Scientist: A glutamate sits in a loop between helices, just ahead of a leucine and a pair of prolines. It marks our site on a BadM/Rrf2 family transcriptional regulator from Actinomycetes.

The target sequence is: MRIGEGVEWGLHCCLTLAWLGEEPVSTAKFATLFELPPAYLKKRLQALVRAGILTSTPGAKGGFLLARPPERITLMDVVTALEGPDEAFRCTEIRQRGVEPSPEFARPCGVAAAMRKAELAWRRELAAQSVADLVAAAPPGAAARMRQRYARL

The starting nanobody is: QVQLVESGGGVVQPGRSLRLSCAASGFTEHIYRMGWYRQAPGKQRELVARILVVTGWTNYADSVKGRFTISRDNSKNTMYLQMNSLKPEDTAVYYCAARAFGDDGNSADYWGQGTQVTVSS

The predicted pose of the binder on its target:
Amino acid sequence: MRIGEGVEWGLHCCLTLAWLGEEPVSTAKFATLFELPPAYLKKRLQALVRAGILTSTPGAKGGFLLARPPERITLMDVVTALEGPDEAFRCTEIRQRGVEPSPEFARPCGVAAAMRKAELAWRRELAAQSVADLVAAAPPGAAARMRQRYARL
Amino acid sequence: QVQLVESGGGVVQPGRSLRLSCAASGFTEHIYRMGWYRQAPGKQRELVARILVVTGWTNYADSVKGRFTISRDNSKNTMYLQMNSLKPEDTAVYYCAARAFGDDGNSADYWGQGTQVTVSS
């Protein structure tokens, strides 16, 4: 199971905003900081706004801000906003590729039940961690280095 | 899916110039970043210059700033590195690189085979 790069960049956006405090950050500045296409980031940033994780401020000095304190934004909030609420394990098509549908396959199989249990544990762990926890875990000087990089844009 | 072919390497005297070219072919429409890297004997591969496809934003290693210029010709899917005021320290194999989105939305890196640049008296 692999989390997509979009989630990773969404988390980096949230972490950057937490480090910059009340400084709005535009799509263009994020794109330059992370060396990513502006359209790719805009799609992710807009999804975070729709989920209530970010707010958008219009205008030349506008951009994105955290919509709530970093301690109120969990890693699972970001995953859900960018990947959707669907299960990471999708027990579709595997049982049907080599086996005809039957009544005993109309119910969750033991493989599907085990994988859902593992997914729930994974979701619980991500829900227990916040953007504030990422700030606390960052290497010393990371926020200062990001502020300096940002100032030179 | 993406093929990169470098050209323009060679042997030159210090202070002279070379222009490297990198032709991209295959599935090129999802490339979003291109760059030049170099590797001298016994050293790790290092960044020389990068360019963002859409915005044209560039980033240079400190050791080449002011001497090298990266550019791109969208009509030919070709990237260039203009190398001026070459020094013996610039001697290396130069690699073209591209980063592109795959079908799953994740990025993949593609590398050329490299072209030798030698700066010596």

How do they meet?

Colleague: Every structure and binding change here is a computed prediction, with nothing measured. Numbering runs sequentially along each chain, without an antibody scheme. That glutamate is target E35, which forms salt bridges with binder R33 and R50. The binder's CDR1 and CDR2 loops cover the stretch around it, while CDR3 reaches target E5, P37 and Y40.

Scientist: What does R50N do in CDR2?

Colleague: It is predicted to weaken binding. Asparagine is short and neutral, so it cannot replace the arginine's salt bridge to target E35. That loss is a plausible cause, though the design has no reliable pose to check.

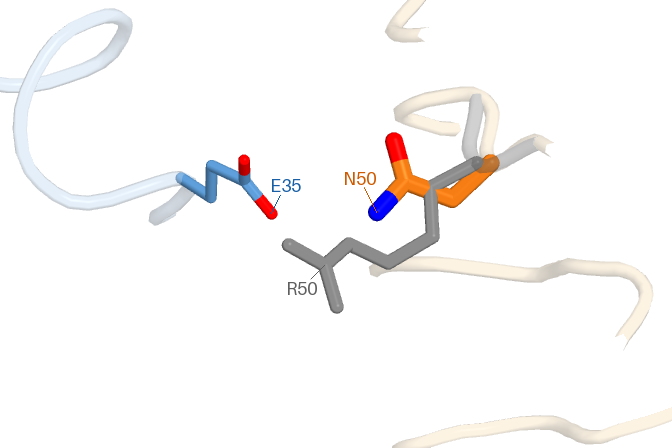
R50N laid onto the earlier pose near target E35, with the old side chain gray, the new one orange and the target blue. Throughout, dashed lines are the polar contacts of just the one model drawn; a bond that most other predictions lack is treated as absent in the text.

Scientist: And Y32N, in CDR1?

Colleague: That design is expected to be a weaker binder. The tyrosine rests against target L36 and P37, and in this arrangement a small polar amide probably covers them less well. Where the asparagine settles is uncertain.

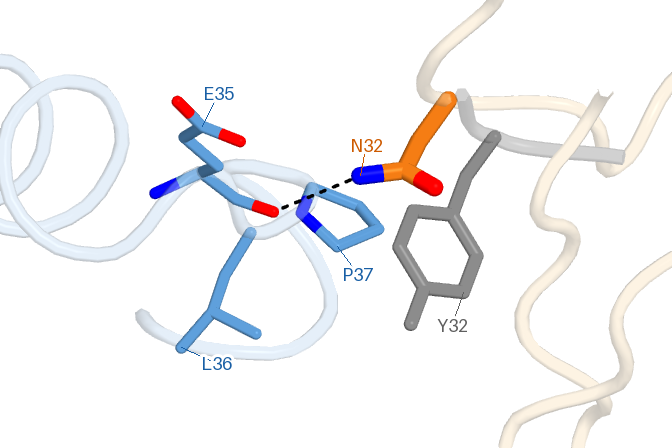
Y32N with target E35, L36 and P37.

Scientist: What about R33H in CDR1 together with W57Q in CDR2?

Colleague: The pair is predicted to be damaging. Binder R33 pairs with the charge of target E35, while W57 lies against target T32 and E35. Histidine is mostly neutral and glutamine lacks a broad ring, so either swap could be responsible. The new contacts are unclear.

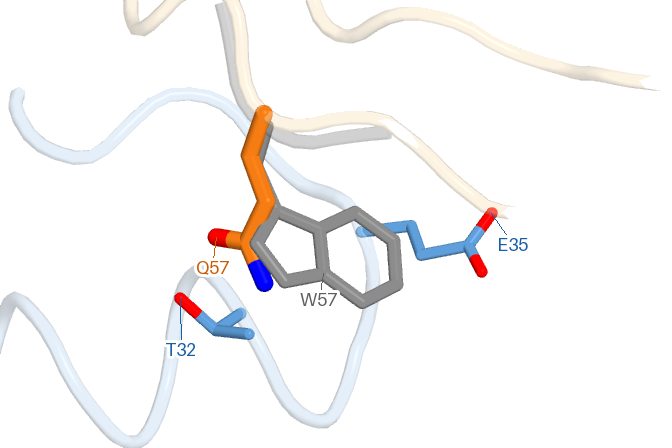
W57Q laid onto the earlier pose, with target T32 and E35.

Scientist: How does L52Q fare in CDR2?

Colleague: It is predicted to weaken binding. The leucine sits against target E35. A more polar side chain may fit that spot poorly in the starting arrangement, but there is no dependable pose to confirm it.

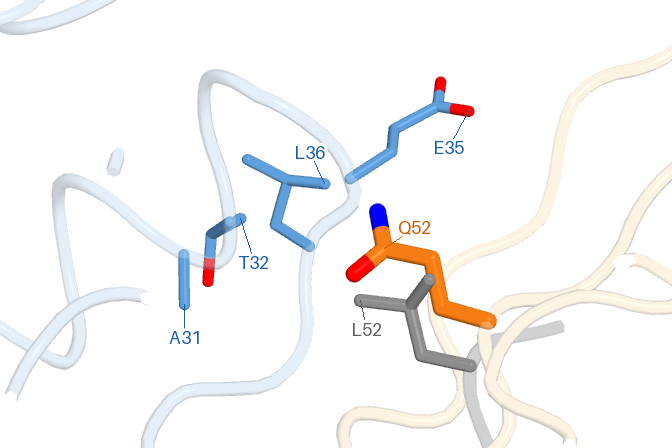
L52Q with target A31, T32, E35 and L36.

Scientist: Further along that loop, what about T55M?

Colleague: A weaker binder is expected. The threonine touches target P38, and methionine is longer and has no hydroxyl. It may be harder to accommodate, although its placement is unresolved.

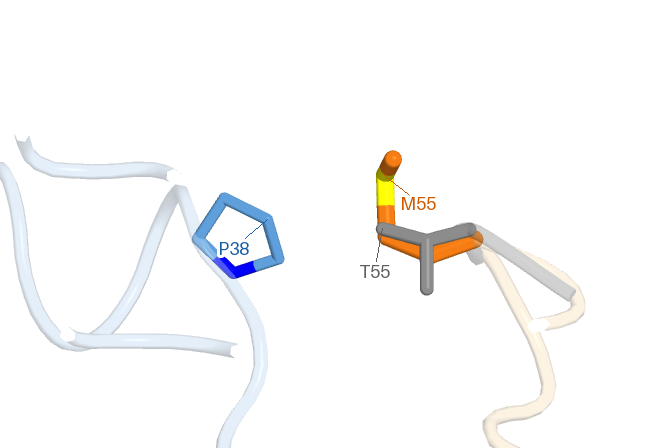
T55M laid onto the earlier pose, with target P38.

Scientist: What happens with G105Y in CDR3?

Colleague: The swap is predicted to be damaging. The glycine only grazes target Y40, and the new design cannot be placed with confidence, so contacts explain little. Perhaps the loop needs glycine's small size or backbone freedom.

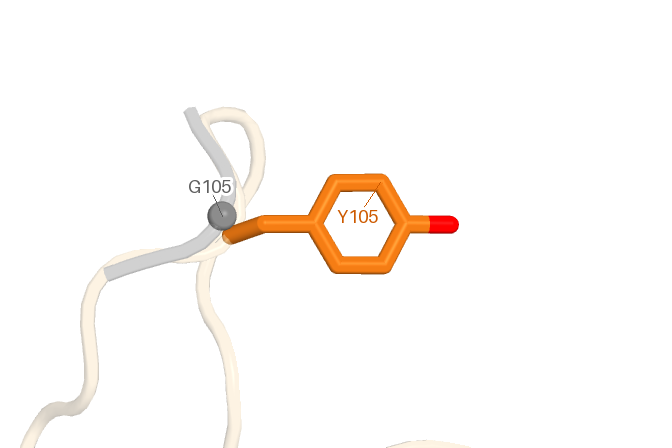
G105Y, with no target residue close enough to be drawn.

Scientist: And next door, N106Q?

Colleague: Binding is predicted to weaken. The asparagine nestles against target E5 and hydrogen bonds to its backbone. Glutamine carries the same amide one carbon further out, which could spoil that geometry, though its position is uncertain.

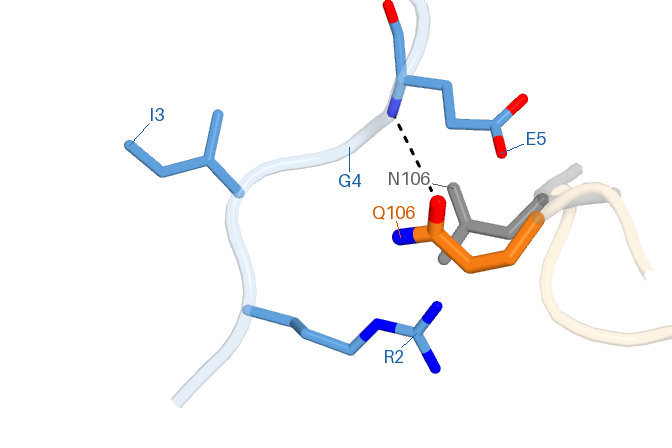
N106Q with target R2, I3, G4 and E5.

Scientist: Back in CDR1, what does Y32I give?

Colleague: It is expected to give a weaker binder. Isoleucine might seem suited to the tyrosine's nonpolar partners, target L36 and P37, yet no trustworthy pose emerges. The result suggests that hydrophobicity alone is insufficient here, and the branched shape may fit badly.

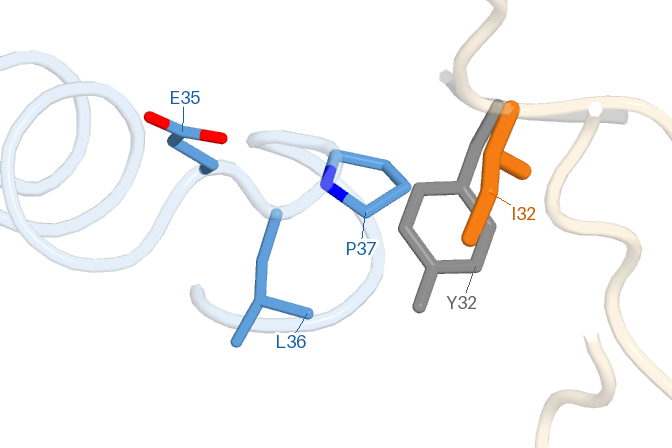
Y32I laid onto the earlier pose, with target E35, L36 and P37.

Scientist: Suppose N59R in CDR2 is combined with S107N in CDR3?

Colleague: Together they are predicted to weaken binding. Binder N59 only brushes target E35, whereas S107 hydrogen bonds to target E5 through both backbone and side chain. Losing the hydroxyl could matter, as could adding a bulky arginine. The new contacts are unknown, and the effects cannot be separated.

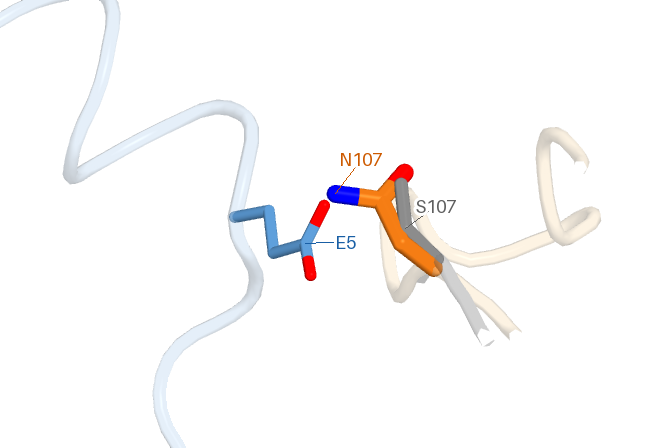
S107N laid onto the earlier pose, with target E5.

Scientist: How about N106S?

Colleague: It is predicted to be damaging, so the start remains the best design so far. Serine may be too short to reach the backbone of target E5 as asparagine does. Its pose is doubtful, but the longer glutamine also loses, which suggests that reach matters.

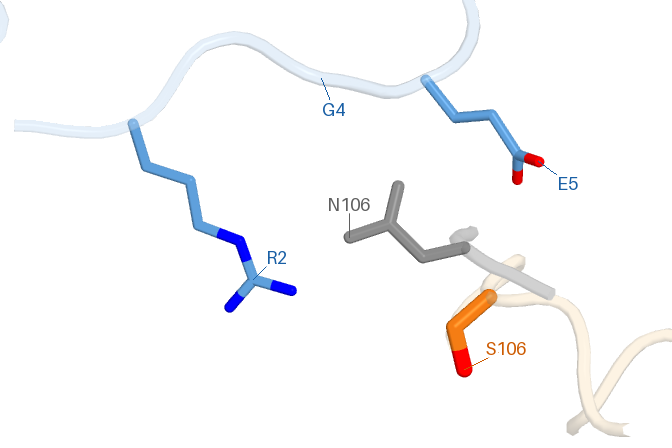
N106S with target R2, G4 and E5.

Scientist: What about H30Y in CDR1 along with L52Q?

Colleague: This combination is predicted to strengthen binding, and both swaps carry forward. Binder H30 has no stable contact, but Y30 lays its larger ring against target A39 and Y40. Q52 stays against target E35, as the leucine does. The binder also shifts: R33 and R50 lose their salt bridges, T55 leaves target P38 to touch and hydrogen bond with E35, and binder F101 meets target E5.

Since L52Q alone is unfavorable, H30Y appears to supply the gain, at least with Q52 present. Whether the glutamine itself helps in the shifted pose remains open.

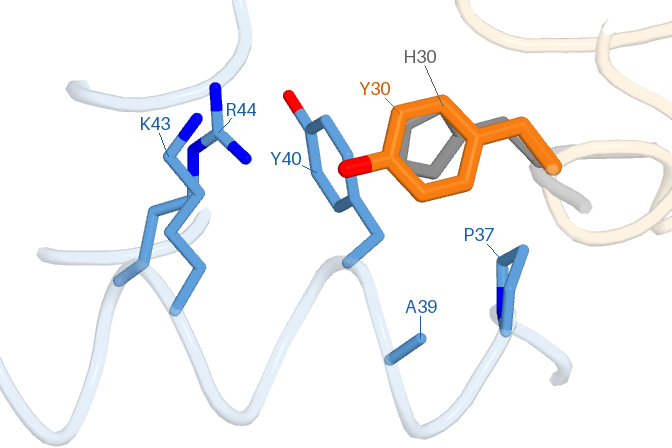
H30Y with the old binder laid onto the new pose, beside target P37, A39, Y40, K43 and R44.

Scientist: On that background, what does Y32N do?

Colleague: Here it is predicted to be advantageous, and it joins the best design so far. The tyrosine lies against target L36 and P37, while the asparagine keeps the P37 contact and hydrogen bonds to the backbone of target E35. Binder F101 loses touch with target E5. The same swap is unfavorable in the starting design, so the shifted pose probably brings a backbone partner within the short amide's reach.

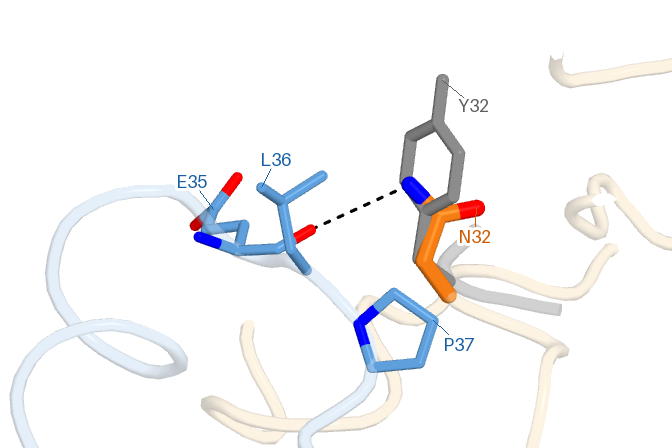
Y32N beside target E35, L36 and P37.

Scientist: And N106Y in CDR3?

Colleague: That design is expected to be a far weaker binder. It removes the amide that bonds to the backbone of target E5, and no credible pose results. A large ring may crowd that close approach. Along with the glutamine and serine results, this points to a specific fit for asparagine.

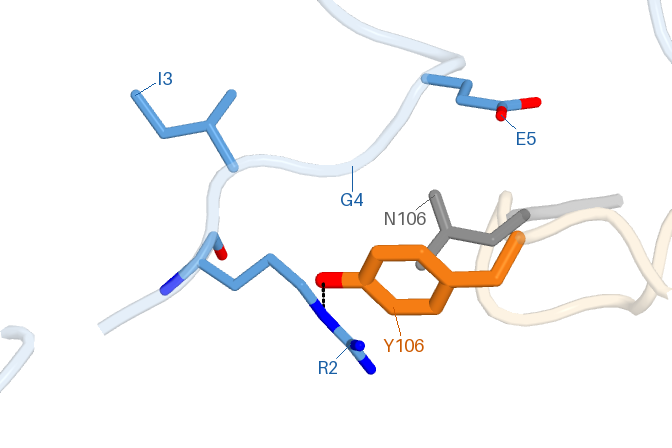
N106Y with target R2, I3, G4 and E5.

Scientist: What comes of W57R in CDR2?

Colleague: It is predicted to strengthen binding, and it is kept. By this stage the tryptophan has no consistent target contact, whereas arginine forms a salt bridge with target E35. Giving that carboxylate a positive partner again is the likely benefit. Binder T55 also gains contact with target T32, although binder N32 loses its hydrogen bond to the E35 backbone.

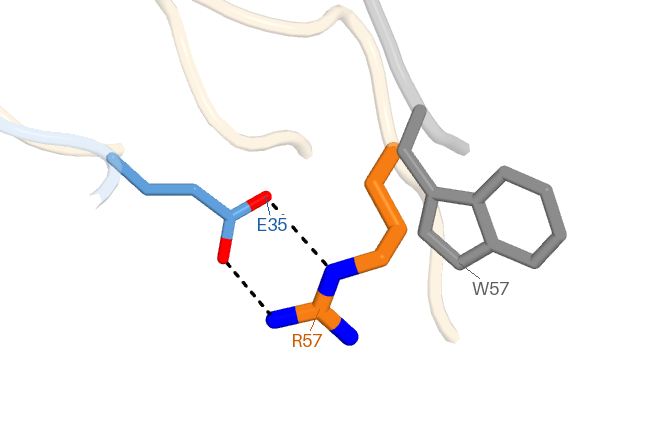
W57R with target E35.

Scientist: What about Q52N in CDR2 with G105W in CDR3?

Colleague: They are predicted to weaken binding greatly. Binder N52 keeps the glutamine's contact with target E35 and adds a hydrogen bond to its backbone. W105 retains the backbone hydrogen bond that glycine now makes to target Y40, and leans on target R44 and L82. Binder V54 also gains contact with target E35 and L36. These added contacts do not explain the loss. Loop strain is conceivable, but neither swap can be singled out.

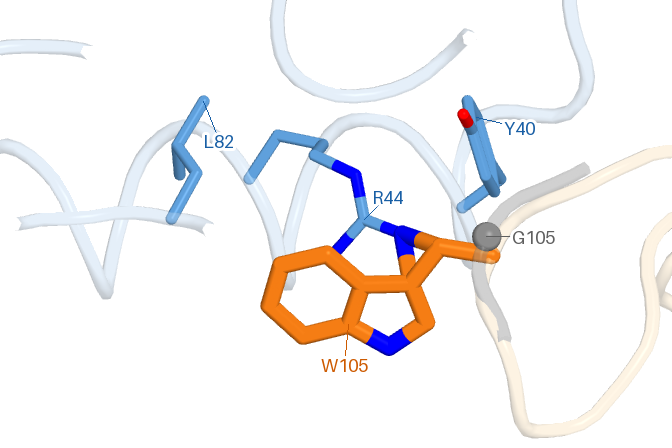
G105W with target Y40, R44 and L82.

Scientist: And G105P?

Colleague: A weaker binder is expected than the best design so far. The backbone hydrogen bond to target Y40 persists and binder N106 gains packing against target E5, so again the contacts do not account for it. Proline restricts the backbone, and as every design replacing G105 loses, the loop may need a shape that glycine adopts most easily.

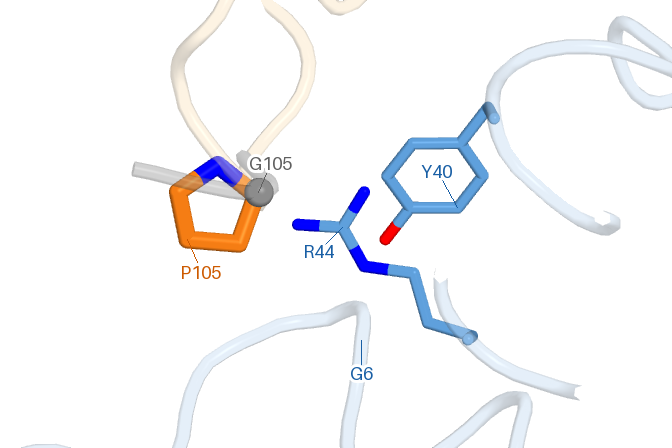
G105P with target G6, Y40 and R44.

Scientist: Which design is best overall?

Colleague: The one carrying H30Y, Y32N, L52Q and W57R, which is expected to be a far stronger binder than the start and has a confidently modelled interface.

Its sequence is: QVQLVESGGGVVQPGRSLRLSCAASGFTEYINRMGWYRQAPGKQRELVARIQVVTGRTNYADSVKGRFTISRDNSKNTMYLQMNSLKPEDTAVYYCAARAFGDDGNSADYWGQGTQVTVSS

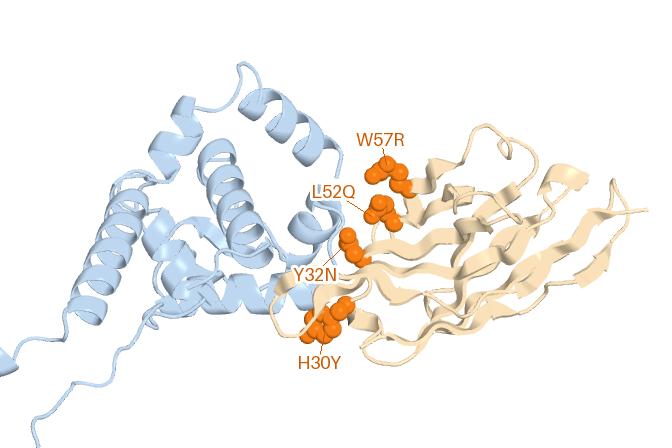
The whole final complex, with the target pale blue, the binder pale orange and the side chains that differ from the start as orange spheres.

Scientist: So what does this target want from a binder?

Colleague: The predictions favor a positive charge and polar neighbors around target E35: binder R57 supplies the salt bridge, T55 a hydrogen bond and Q52 packing. Across target L36, P37, A39 and Y40, they favor aromatic rings at binder Y30 and F101, with a compact N32 once the pose has shifted. Binder V54 adds nonpolar contact with target A31, and binder D104 pairs with target R2, though neither is varied here, nor is F101. Elsewhere in CDR3 they favor small residues that hydrogen bond, G105 to target Y40, and N106 and S107 to target E5.

They disfavor bulk or rigidity at binder position 105, longer or shorter replacements for N106 and, in the starting pose, removing the arginines beside target E35. They also caution against choosing by added contacts alone, or assuming that a swap behaves the same way after the binder shifts.